# Substitutions in an antibody Fv against an Acetobacteraceae UrcA family protein

Target, a UrcA family protein: MRLPAILLPALLAVAPAAHAQVDASADATVTGGSVPCSELNNRAMEATLVIRQHASVLSPGIDQDSRVQGIVTLGWLDQWAGRLRGMLDVAESIACFDDGDIETYRRALAMATRVANTAREELLRPSRAAAQQQPPRRRY

Starting Fv, numbered sequentially along each chain: VH: QVQLQQSGAELSKPGASVKMSCKASGYNFQDYRMHWIKQRPGQGLEWIGYIFVPAGKTEYNQNFKDKATLTADKSSSTAYMELSSLTSEDSAVYYCARLLVLTQYWGQGTTLTVSS VL: DIQLTQSPSSLAVSAGDNVTMSCKSSQSLFENFFGGNYLAWYQQKPGQSPKLLIYWASKRASGVPDRFTGSGSGTDFTLTISRVQVEDLAIYYCHQGEIPITFGGGTKLEIK

Co-folded model of the target and the binder:
């Protein structure tokens, strides 16, 4: 398997590794064009945790006093969701993850999409005379 | 290389305040919570709280919410903890840490001594 | 808050022995989203910061020798060190990841 460096973004800093080996304890740095399945899974789990942290900021609703911060957080959530999706595409092509792990990561992506879409709708809503203020909505 | 470099030892008097720092490098500071942990000699580890930089979101252990204030400076990738109204009970080593389940990085610790 | 109780508080053994220490949680640590137990084990050698040994109750962190084995589920967890070496002198803490984060009281391991 050839693991393109562009599909494992710099955030992974993937360790040098033997091709698709489960027990490789390599660093996070890619070498030789392959990544051990265990290291890819560790990076996907880390991405999932980062996604959940950013999502936890957005899911109570956008703080109207700091809408710029909501936009920034949404950007990070989208970026990390993209990274996780890329890791899943690679993992599927090289048969790295078991079905339980794949399901977990797909749930994380579904949650990220749901949270991001809700935040986008809230951020794009016109501020109609502030008099139509609505309290933040709890979503998760 | 992820590194958390903490500020140097502090000697303070009762009733004062102290602010210590934790400079992060080797990763995007804004993607991860920064936790703070207290360890007194002969005692275990106590979680103080965390800051999550994108929103300045903080959560505190109830025992520390009137004692500690967590802040951060995005441009310098530095987290801060201020301890107020110091007593001898605040004498301890304080760690900053990036605590994810599978990857964890700890600062070297800042020793605070509170003496009259 | 989730309380973690470690036992024993200390052990003294000879190099080459196998040791087992316990961590019991006041609530189940099974986390439904990931399907795993949110329990980690740390090693803290004298004068050093804690070092992650085990995460998800049973998975070894990078660089940790395979003589360190974590096991258990729900509320009962165990760290086993086979063929203990002199450099394993440390205090071992369990740790759970739900906010507010809590730690066990530690198990001190001494090598005779």
């Amino acid at each position: 398997m050839r693991l393109p460096a562009i599909l494992l973004p710099a955030l992974l800093a993937v360790a040098p590794a033997a091709h698709a080996q489960v027990d490789a304890s390599a660093d996070a740095t890619v070498t030789g064009g392959s990544v051990p399945c265990s290291e890819l899974n560790n990076r996907a789990m880390e991405a999932t945790l980062v996604i959940r942290q950013h999502a936890s900021v957005l899911s109570p609703g956008i703080d109207q006093d700091s809408r710029v911060q909501g936009i920034v957080t949404l950007g990070w959530l989208d970026q990390w969701a993209g990274r996780l999706r890329g890791m899943l595409d690679v993992a599927e092509s090289i048969a790295c993850f078991d079905d339980g792990d794949i399901e977990t990561y797909r749930r994380a992506l579904a949650m990220a999409t749901r949270v991001a879409n809700t935040a986008r709708e809230e951020l794009l809503r016109p501020s109609r005379a502030a008099a139509q203020q609505q309290p933040p909505r709890r979503r998760y | 290389q992820v590194q958390l470099q903490q500020s140097g030892a502090e000697l303070s008097k009762p009733g004062a305040s102290v602010k210590m720092s934790c400079k992060a490098s080797g990763y995007n500071f804004q993607d991860y919570r920064m936790h703070w942990i207290k360890q007194r000699p002969g005692q275990g580890l106590e979680w103080i709280g965390y800051i999550f930089v994108p929103a300045g979101k903080t959560e505190y252990n109830q025992n520390f919410k009137d004692k500690a204030t967590l802040t951060a400076d995005k441009s310098s990738s530095t987290a801060y903890m201020e301890l107020s109204s110091l007593t001898s009970e605040d004498s301890a080593v304080y760690y900053c840490a990036r605590l994810l389940v599978l990857t964890q990085y700890w600062g070297q610790g800042t020793t605070l001594t509170v003496s009259s | 808050d989730i309380q973690l109780t470690q036992s024993p508080s200390s052990l003294a053994v000879s190099a080459g022995d196998n040791v087992t220490m316990s961590c019991k949680s006041s609530q189940s640590l099974f986390e439904n989203f990931f399907g795993g137990n949110y329990l980690a084990w740390y090693q803290q050698k004298p004068g050093q910061s804690p070092k992650l040994l085990i995460y998800w109750a049973s998975k070894r962190a990078s660089g940790v020798p395979d003589r360190f084995t974590g096991s258990g589920s729900g509320t009962d967890f165990t760290l086993t060190i086979s063929r203990v070496q002199v450099e394993d002198l440390a205090i071992y803490y369990c740790h759970q990841g739900e906010i507010p984060i809590t730690f066990g009281g530690g198990t001190k391991l001494e090598i005779k």

All structures and effects on binding were computed, and none was tested experimentally.

## VH Q30Y, VH Y32L and VL Y55S

The combination of VH Q30Y, VH Y32L and VL Y55S was computed to be unfavorable. In the parent, VH Gln30 grazed target His54, Val72 and Trp76, VH Tyr32 packed against target Glu46 and Val50, and VL Tyr55 hydrogen-bonded to target Asn42. Replacing both tyrosines may have cost those contacts, but no reliable pose was obtained to check this.

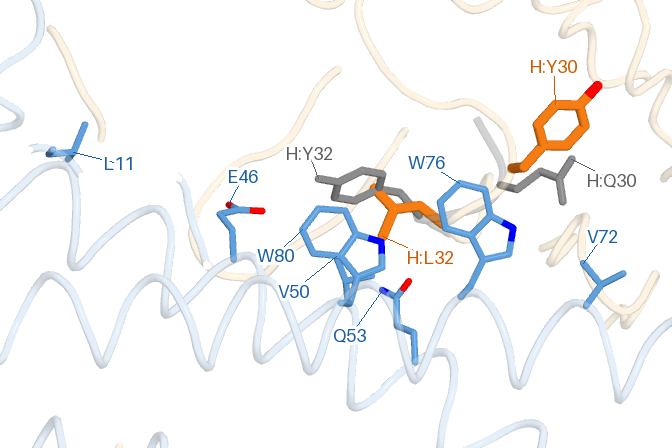
VH Y32L and Q30Y near target Glu46, Val50, Val72 and Trp76, with old side chains gray, new ones orange and target residues blue. The close-ups each come from a single predicted structure, whose polar contacts are dashed; the discussion ignores those that don't recur across predictions.

## VL N32Y

The calculation disfavored VL N32Y. This CDR-L1 asparagine had only marginal contact with target Arg107. The tyrosine design could not be placed with confidence, leaving the cause unclear.

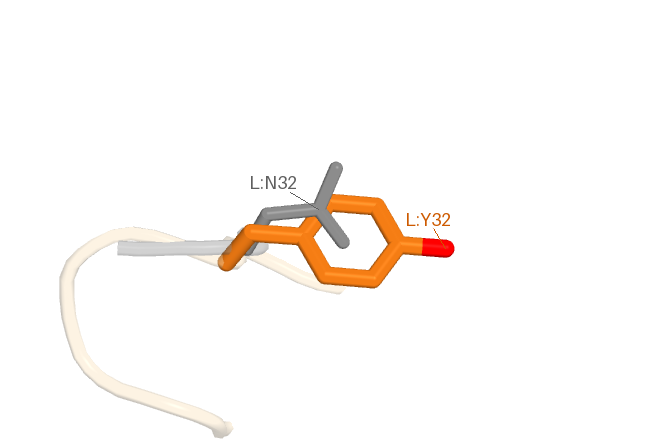
VL N32Y laid onto the parent's pose, with no target residue close enough to draw.

## VH Q30L

VH Q30L made binding less likely, by the model, and gave no dependable pose. Although Gln30 lay near hydrophobic target Val72 and Trp76, both designs with a more hydrophobic residue here fared worse, suggesting that a polar amide suited this CDR-H1 position.

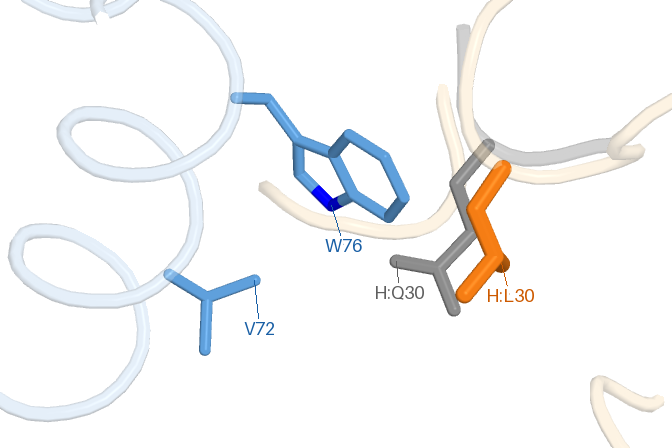
VH Q30L beside target Val72 and Trp76.

## VH P54K, VH L102V and VL F34Y

Together, VH P54K, VH L102V and VL F34Y were disfavored by the calculation. In the parent, the VH Pro54 backbone hydrogen-bonded to target Gln69, VH Leu102 rested on target Asn42 and Met45, and VL Phe34 covered target Met45, Thr48, Leu49 and Thr104. The new pose was too uncertain to implicate any one substitution.

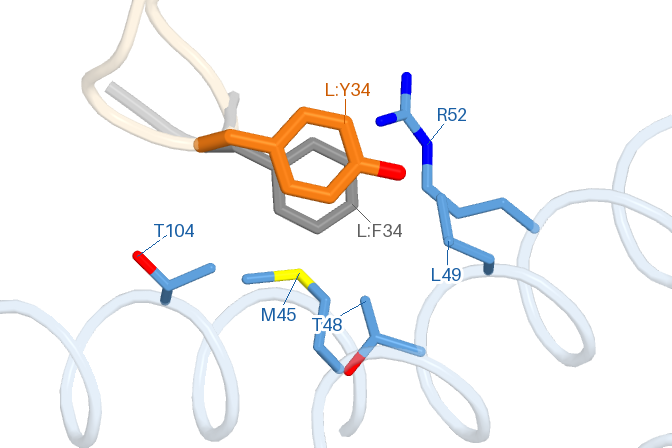
VL F34Y laid onto the parent's pose, near target Met45, Thr48, Leu49, Arg52 and Thr104.

## VH D31V and VL E31D

VH D31V with VL E31D was computed to be strongly favorable, and this design became the parent. VH Asp31 had packed against target Val50 and Trp80 and hydrogen-bonded to target His54 and Trp80. Valine gave up those side-chain bonds but kept the packing, extended it to target Trp76 and bonded to His54 through its backbone. The shorter VL Asp31 preserved the salt bridge to target Arg52. Valine probably suited the largely hydrophobic patch better than a carboxylate, which is costly to bury, although neither substitution was tested alone.

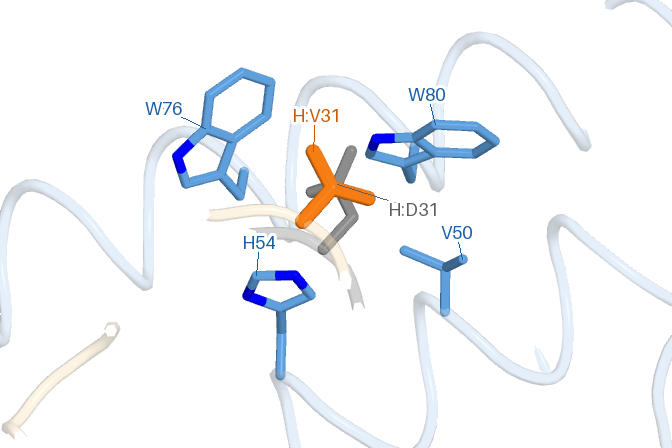
VH D31V among target Val50, His54, Trp76 and Trp80.

## VH L102F and VL F34Y

Pairing VH L102F with VL F34Y was unfavorable in the calculation. VH Phe102 lay against target Asn42, Arg43 and Glu46 instead of Met45, and VL Tyr34 lost the phenylalanine's contact with target Thr104. The pose shifted, and the salt bridge from VH Arg98 to target Glu46 broke. The larger CDR-H3 residue may have displaced it.

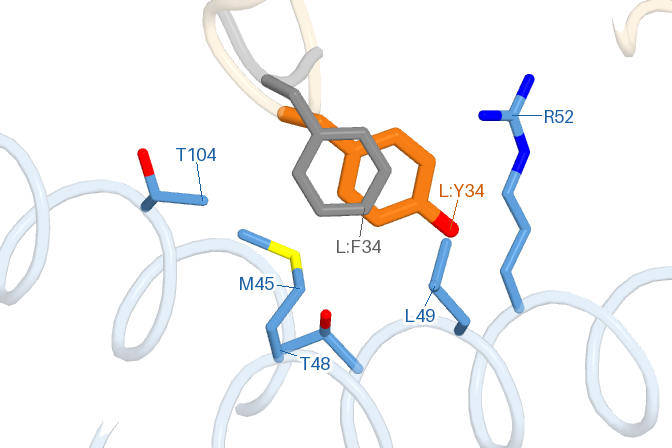
VL F34Y with target Met45, Thr48, Leu49, Arg52 and Thr104.

## VH Q104W

By the model, the VH Q104W design was less likely to bind. Gln104 in CDR-H3 had no consistent target contact, whereas tryptophan packed against target Ala13, Val14 and Ala15 and hydrogen-bonded to the Val14 backbone. The pose moved, and VH Leu102 left target Met45. The new contacts outside the main site apparently did not compensate.

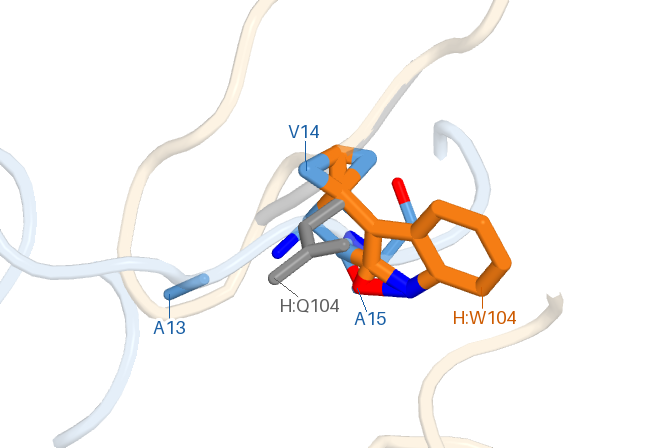
VH Q104W near target Ala13, Val14 and Ala15, with the parent laid onto the new pose.

## VH Y32I and VL F33L

The calculation strongly disfavored VH Y32I with VL F33L. VH Ile32 touched target Val50 and Gln53 but could not replace the tyrosine's hydrogen bond to target Glu46. VL Leu33 lay against target Arg52 and Arg107, losing the phenylalanine's packing on target Ala108 and its backbone bond to Arg107. The pose shifted, adding a bond from the VH Arg33 backbone to target Gln53. One or both aromatic residues therefore appeared important.

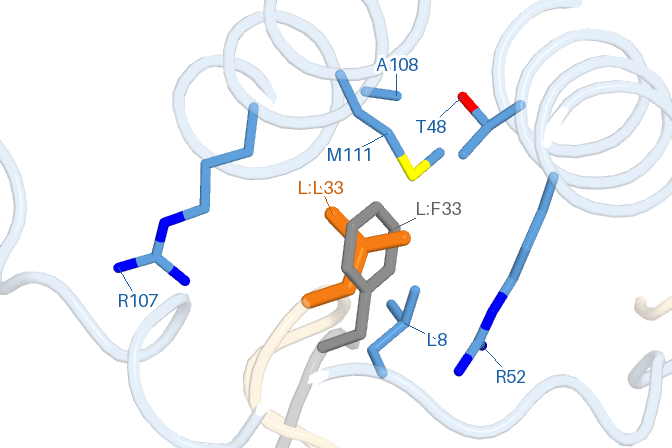
VL F33L near target Thr48, Arg52, Arg107, Ala108 and Met111.

## VH R98Y, VH L102Y and VL Y38R

The design carrying VH R98Y, VH L102Y and VL Y38R was computed to be unfavorable. VH Tyr98 forfeited the salt bridge to target Glu46, while VH Tyr102 left target Met45 and hydrogen-bonded to target Arg43 and Glu46. VL Arg38 placed a positive charge near target Arg52. In the altered pose, VH Leu100 also lost target Leu49. The missing salt bridge and the charge repulsion plausibly outweighed the new bonds.

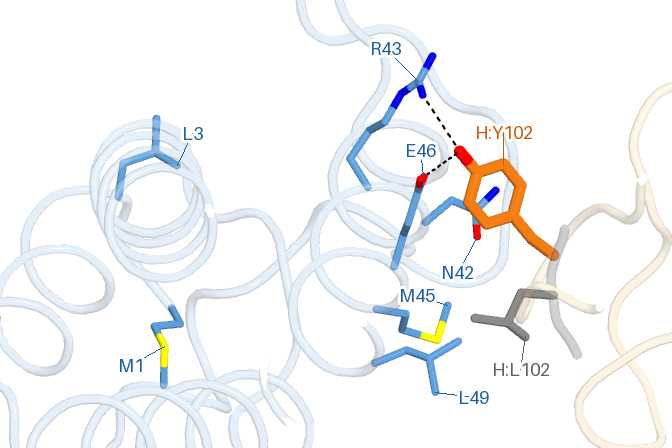
VH L102Y near target Asn42, Arg43, Met45, Glu46 and Leu49.

## VH R33G

VH R33G was favored by the calculation and was carried forward. Arg33 in CDR-H1 had packed against target Gln53, which glycine scarcely reached, and the VH Gln30 backbone gained a hydrogen bond to target Trp76. Removing the long, charged side chain may have let the loop settle more comfortably.

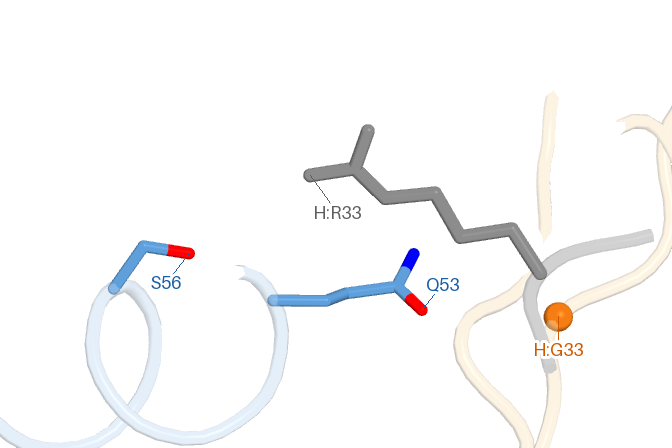
VH R33G beside target Gln53 and Ser56.

## VH G33Q, VH P54A and VL F34Y

Combining VH G33Q, VH P54A and VL F34Y made binding more likely, by the model, and gave the next parent. VH Gln33 restored packing on target Gln53 without a charge. In CDR-H2, VH Ala54 exchanged the proline's packing on target His54 and Trp76 for a backbone hydrogen bond to target Thr73. VL Tyr34 kept the phenylalanine's contacts and added hydrogen bonds to the side chain and backbone of target Thr48.

Nearby, VH Gln30 now bonded to target Trp76 through its side chain, while VH Val31 lost its bond to target His54. The new polar contacts may explain the gain, but F34Y had also appeared in two disfavored designs and could not be credited alone.

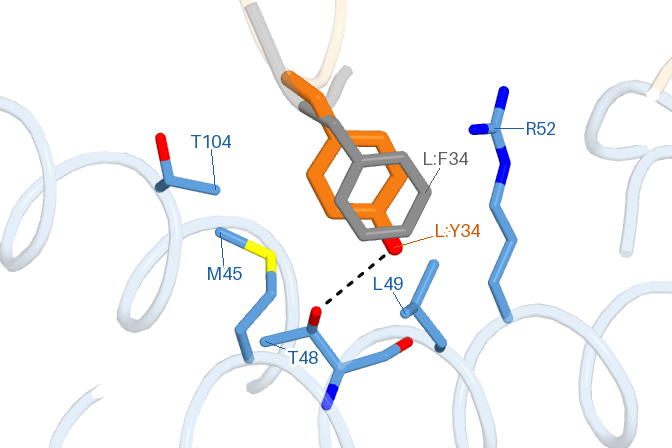
VL F34Y against target Met45, Thr48, Leu49, Arg52 and Thr104.

## VH G26N

VH G26N was computed to be roughly neutral and was not retained. The pose shifted, but neither residue made steady contact with the target from this CDR-H1 position.

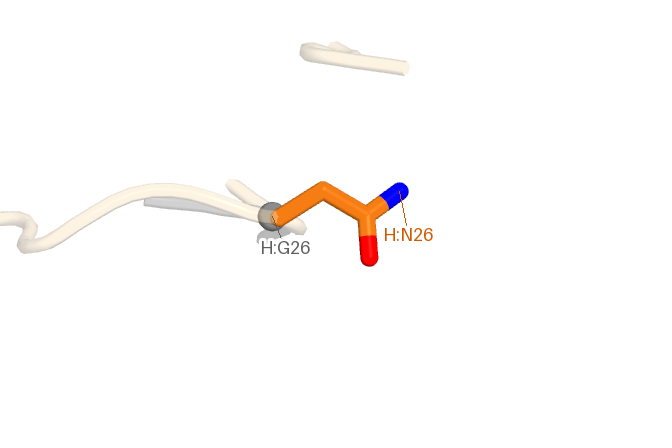
VH G26N, with no target residue near enough to draw.

## VH V101N

The calculation neither favored nor disfavored VH V101N, so the parent was kept. Valine had packed against target Leu49 and Tyr140, and asparagine retained only Leu49. This CDR-H3 position appeared to tolerate a polar residue of similar size.

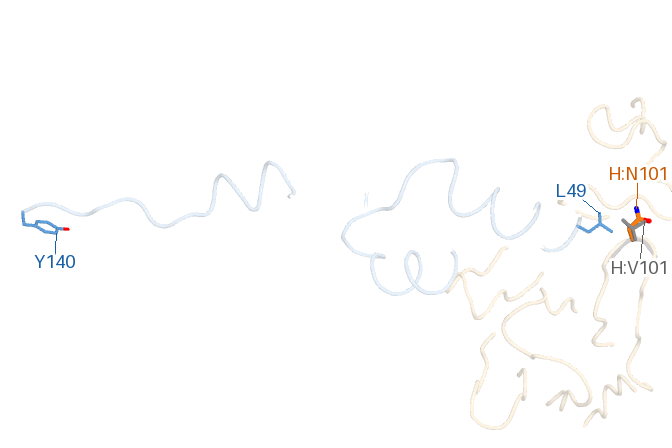
VH V101N with target Leu49 and Tyr140.

## VH L100D, VL F30Y and VL I99F

With VH L100D, VL F30Y and VL I99F, the Fv was less likely to bind, by the model. VH Asp100 still touched target Leu49 but put a negative charge beside target Glu46, where leucine had packed. VL Phe99 lost the isoleucine's packing and backbone hydrogen bonding with target Arg138, and VL Tyr30 lost faint contacts with target Arg137 and Arg139. The pose shifted, breaking the bonds from VL Tyr34 to target Thr48. Charge repulsion and the loss of Arg138 were both plausible causes.

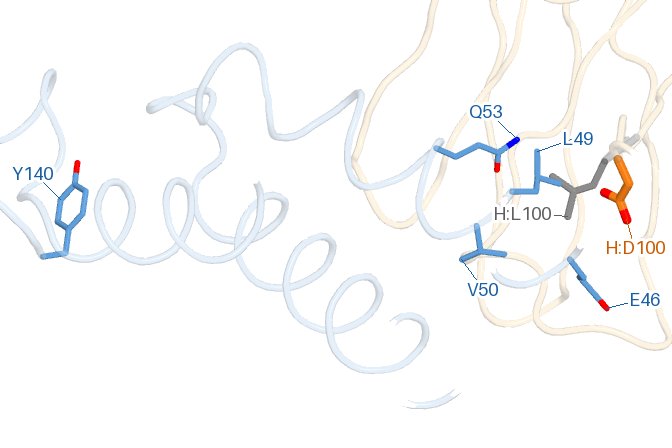
VH L100D near target Glu46, Leu49, Val50, Gln53 and Tyr140.

## VH Q33L and VH L100F

VH Q33L with VH L100F was computed to be strongly unfavorable. Leu33 still packed against target Gln53, and Phe100 added target Val50 to the leucine's contacts with Glu46 and Leu49. However, the pose changed, costing the salt bridge from VH Arg98 to target Glu46, the VH Gln30 bond to target Trp76 and the VL Tyr34 bond to the target Thr48 side chain. The ring may have been too bulky, although its effect was not isolated.

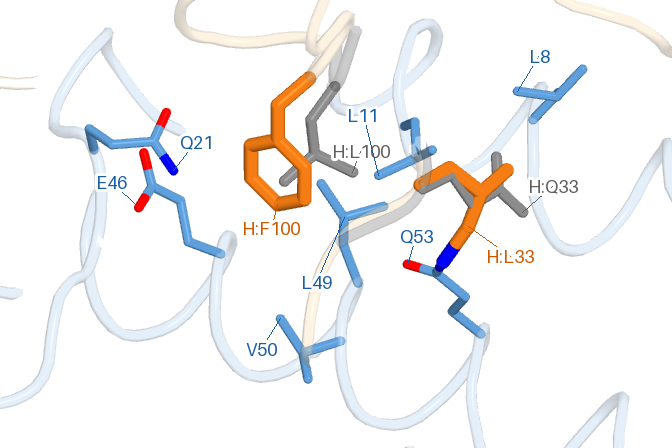
VH L100F and Q33L near target Glu46, Leu49, Val50 and Gln53, with the parent laid onto the new pose.

## Final design and target preferences

The best design carried VH D31V, R33Q and P54A with VL E31D and F34Y. The calculation strongly favored it over the starting Fv, and its interface was modeled with confidence.

Final sequence: VH: QVQLQQSGAELSKPGASVKMSCKASGYNFQVYQMHWIKQRPGQGLEWIGYIFVAAGKTEYNQNFKDKATLTADKSSSTAYMELSSLTSEDSAVYYCARLLVLTQYWGQGTTLTVSS VL: DIQLTQSPSSLAVSAGDNVTMSCKSSQSLFDNFYGGNYLAWYQQKPGQSPKLLIYWASKRASGVPDRFTGSGSGTDFTLTISRVQVEDLAIYYCHQGEIPITFGGGTKLEIK

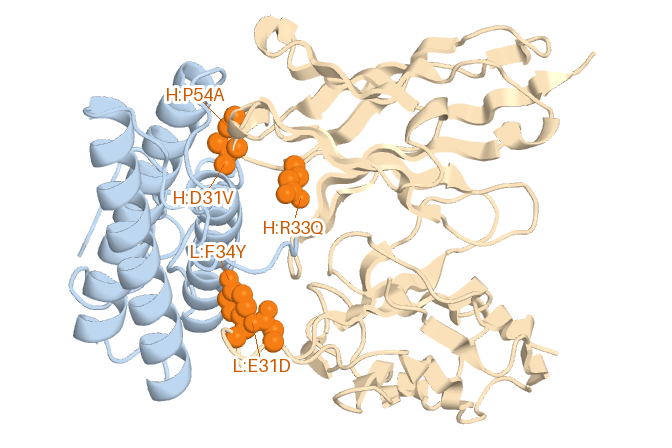
The final complex, with the target pale blue, the Fv pale orange and side chains that differ from the start as orange spheres.

On the target's helices, the predictions favored compact hydrophobic side chains: VH Val31 against target Trp76 and Trp80, VH Leu100 against Leu49, and VH Leu102 against Met45. Aromatic residues suited VH 32, VL 33 and VL 34, where the final tyrosines also hydrogen-bonded to target Glu46 and Thr48. Glutamine was preferred at VH 30, and the better designs had glycine or glutamine at VH 33.

Favored designs also matched the target's charges, pairing VH Arg98 with target Glu46 and VL Asp31 with target Arg52. In the final model, the target's C-terminal loop was held as well: VH Glu59, VL Asp31 and VL Glu98 formed salt bridges with its arginines, VL Ile99 packed against Arg138, and CDR-H3 and CDR-L3 surrounded Tyr140.

The predictions argued against like charges near target Glu46 or Arg52, and against aromatic residues at VH 100, 102 or 104, which accompanied shifted poses and lost contacts. Much of this evidence came from combined substitutions, so most single-position preferences remained inferences.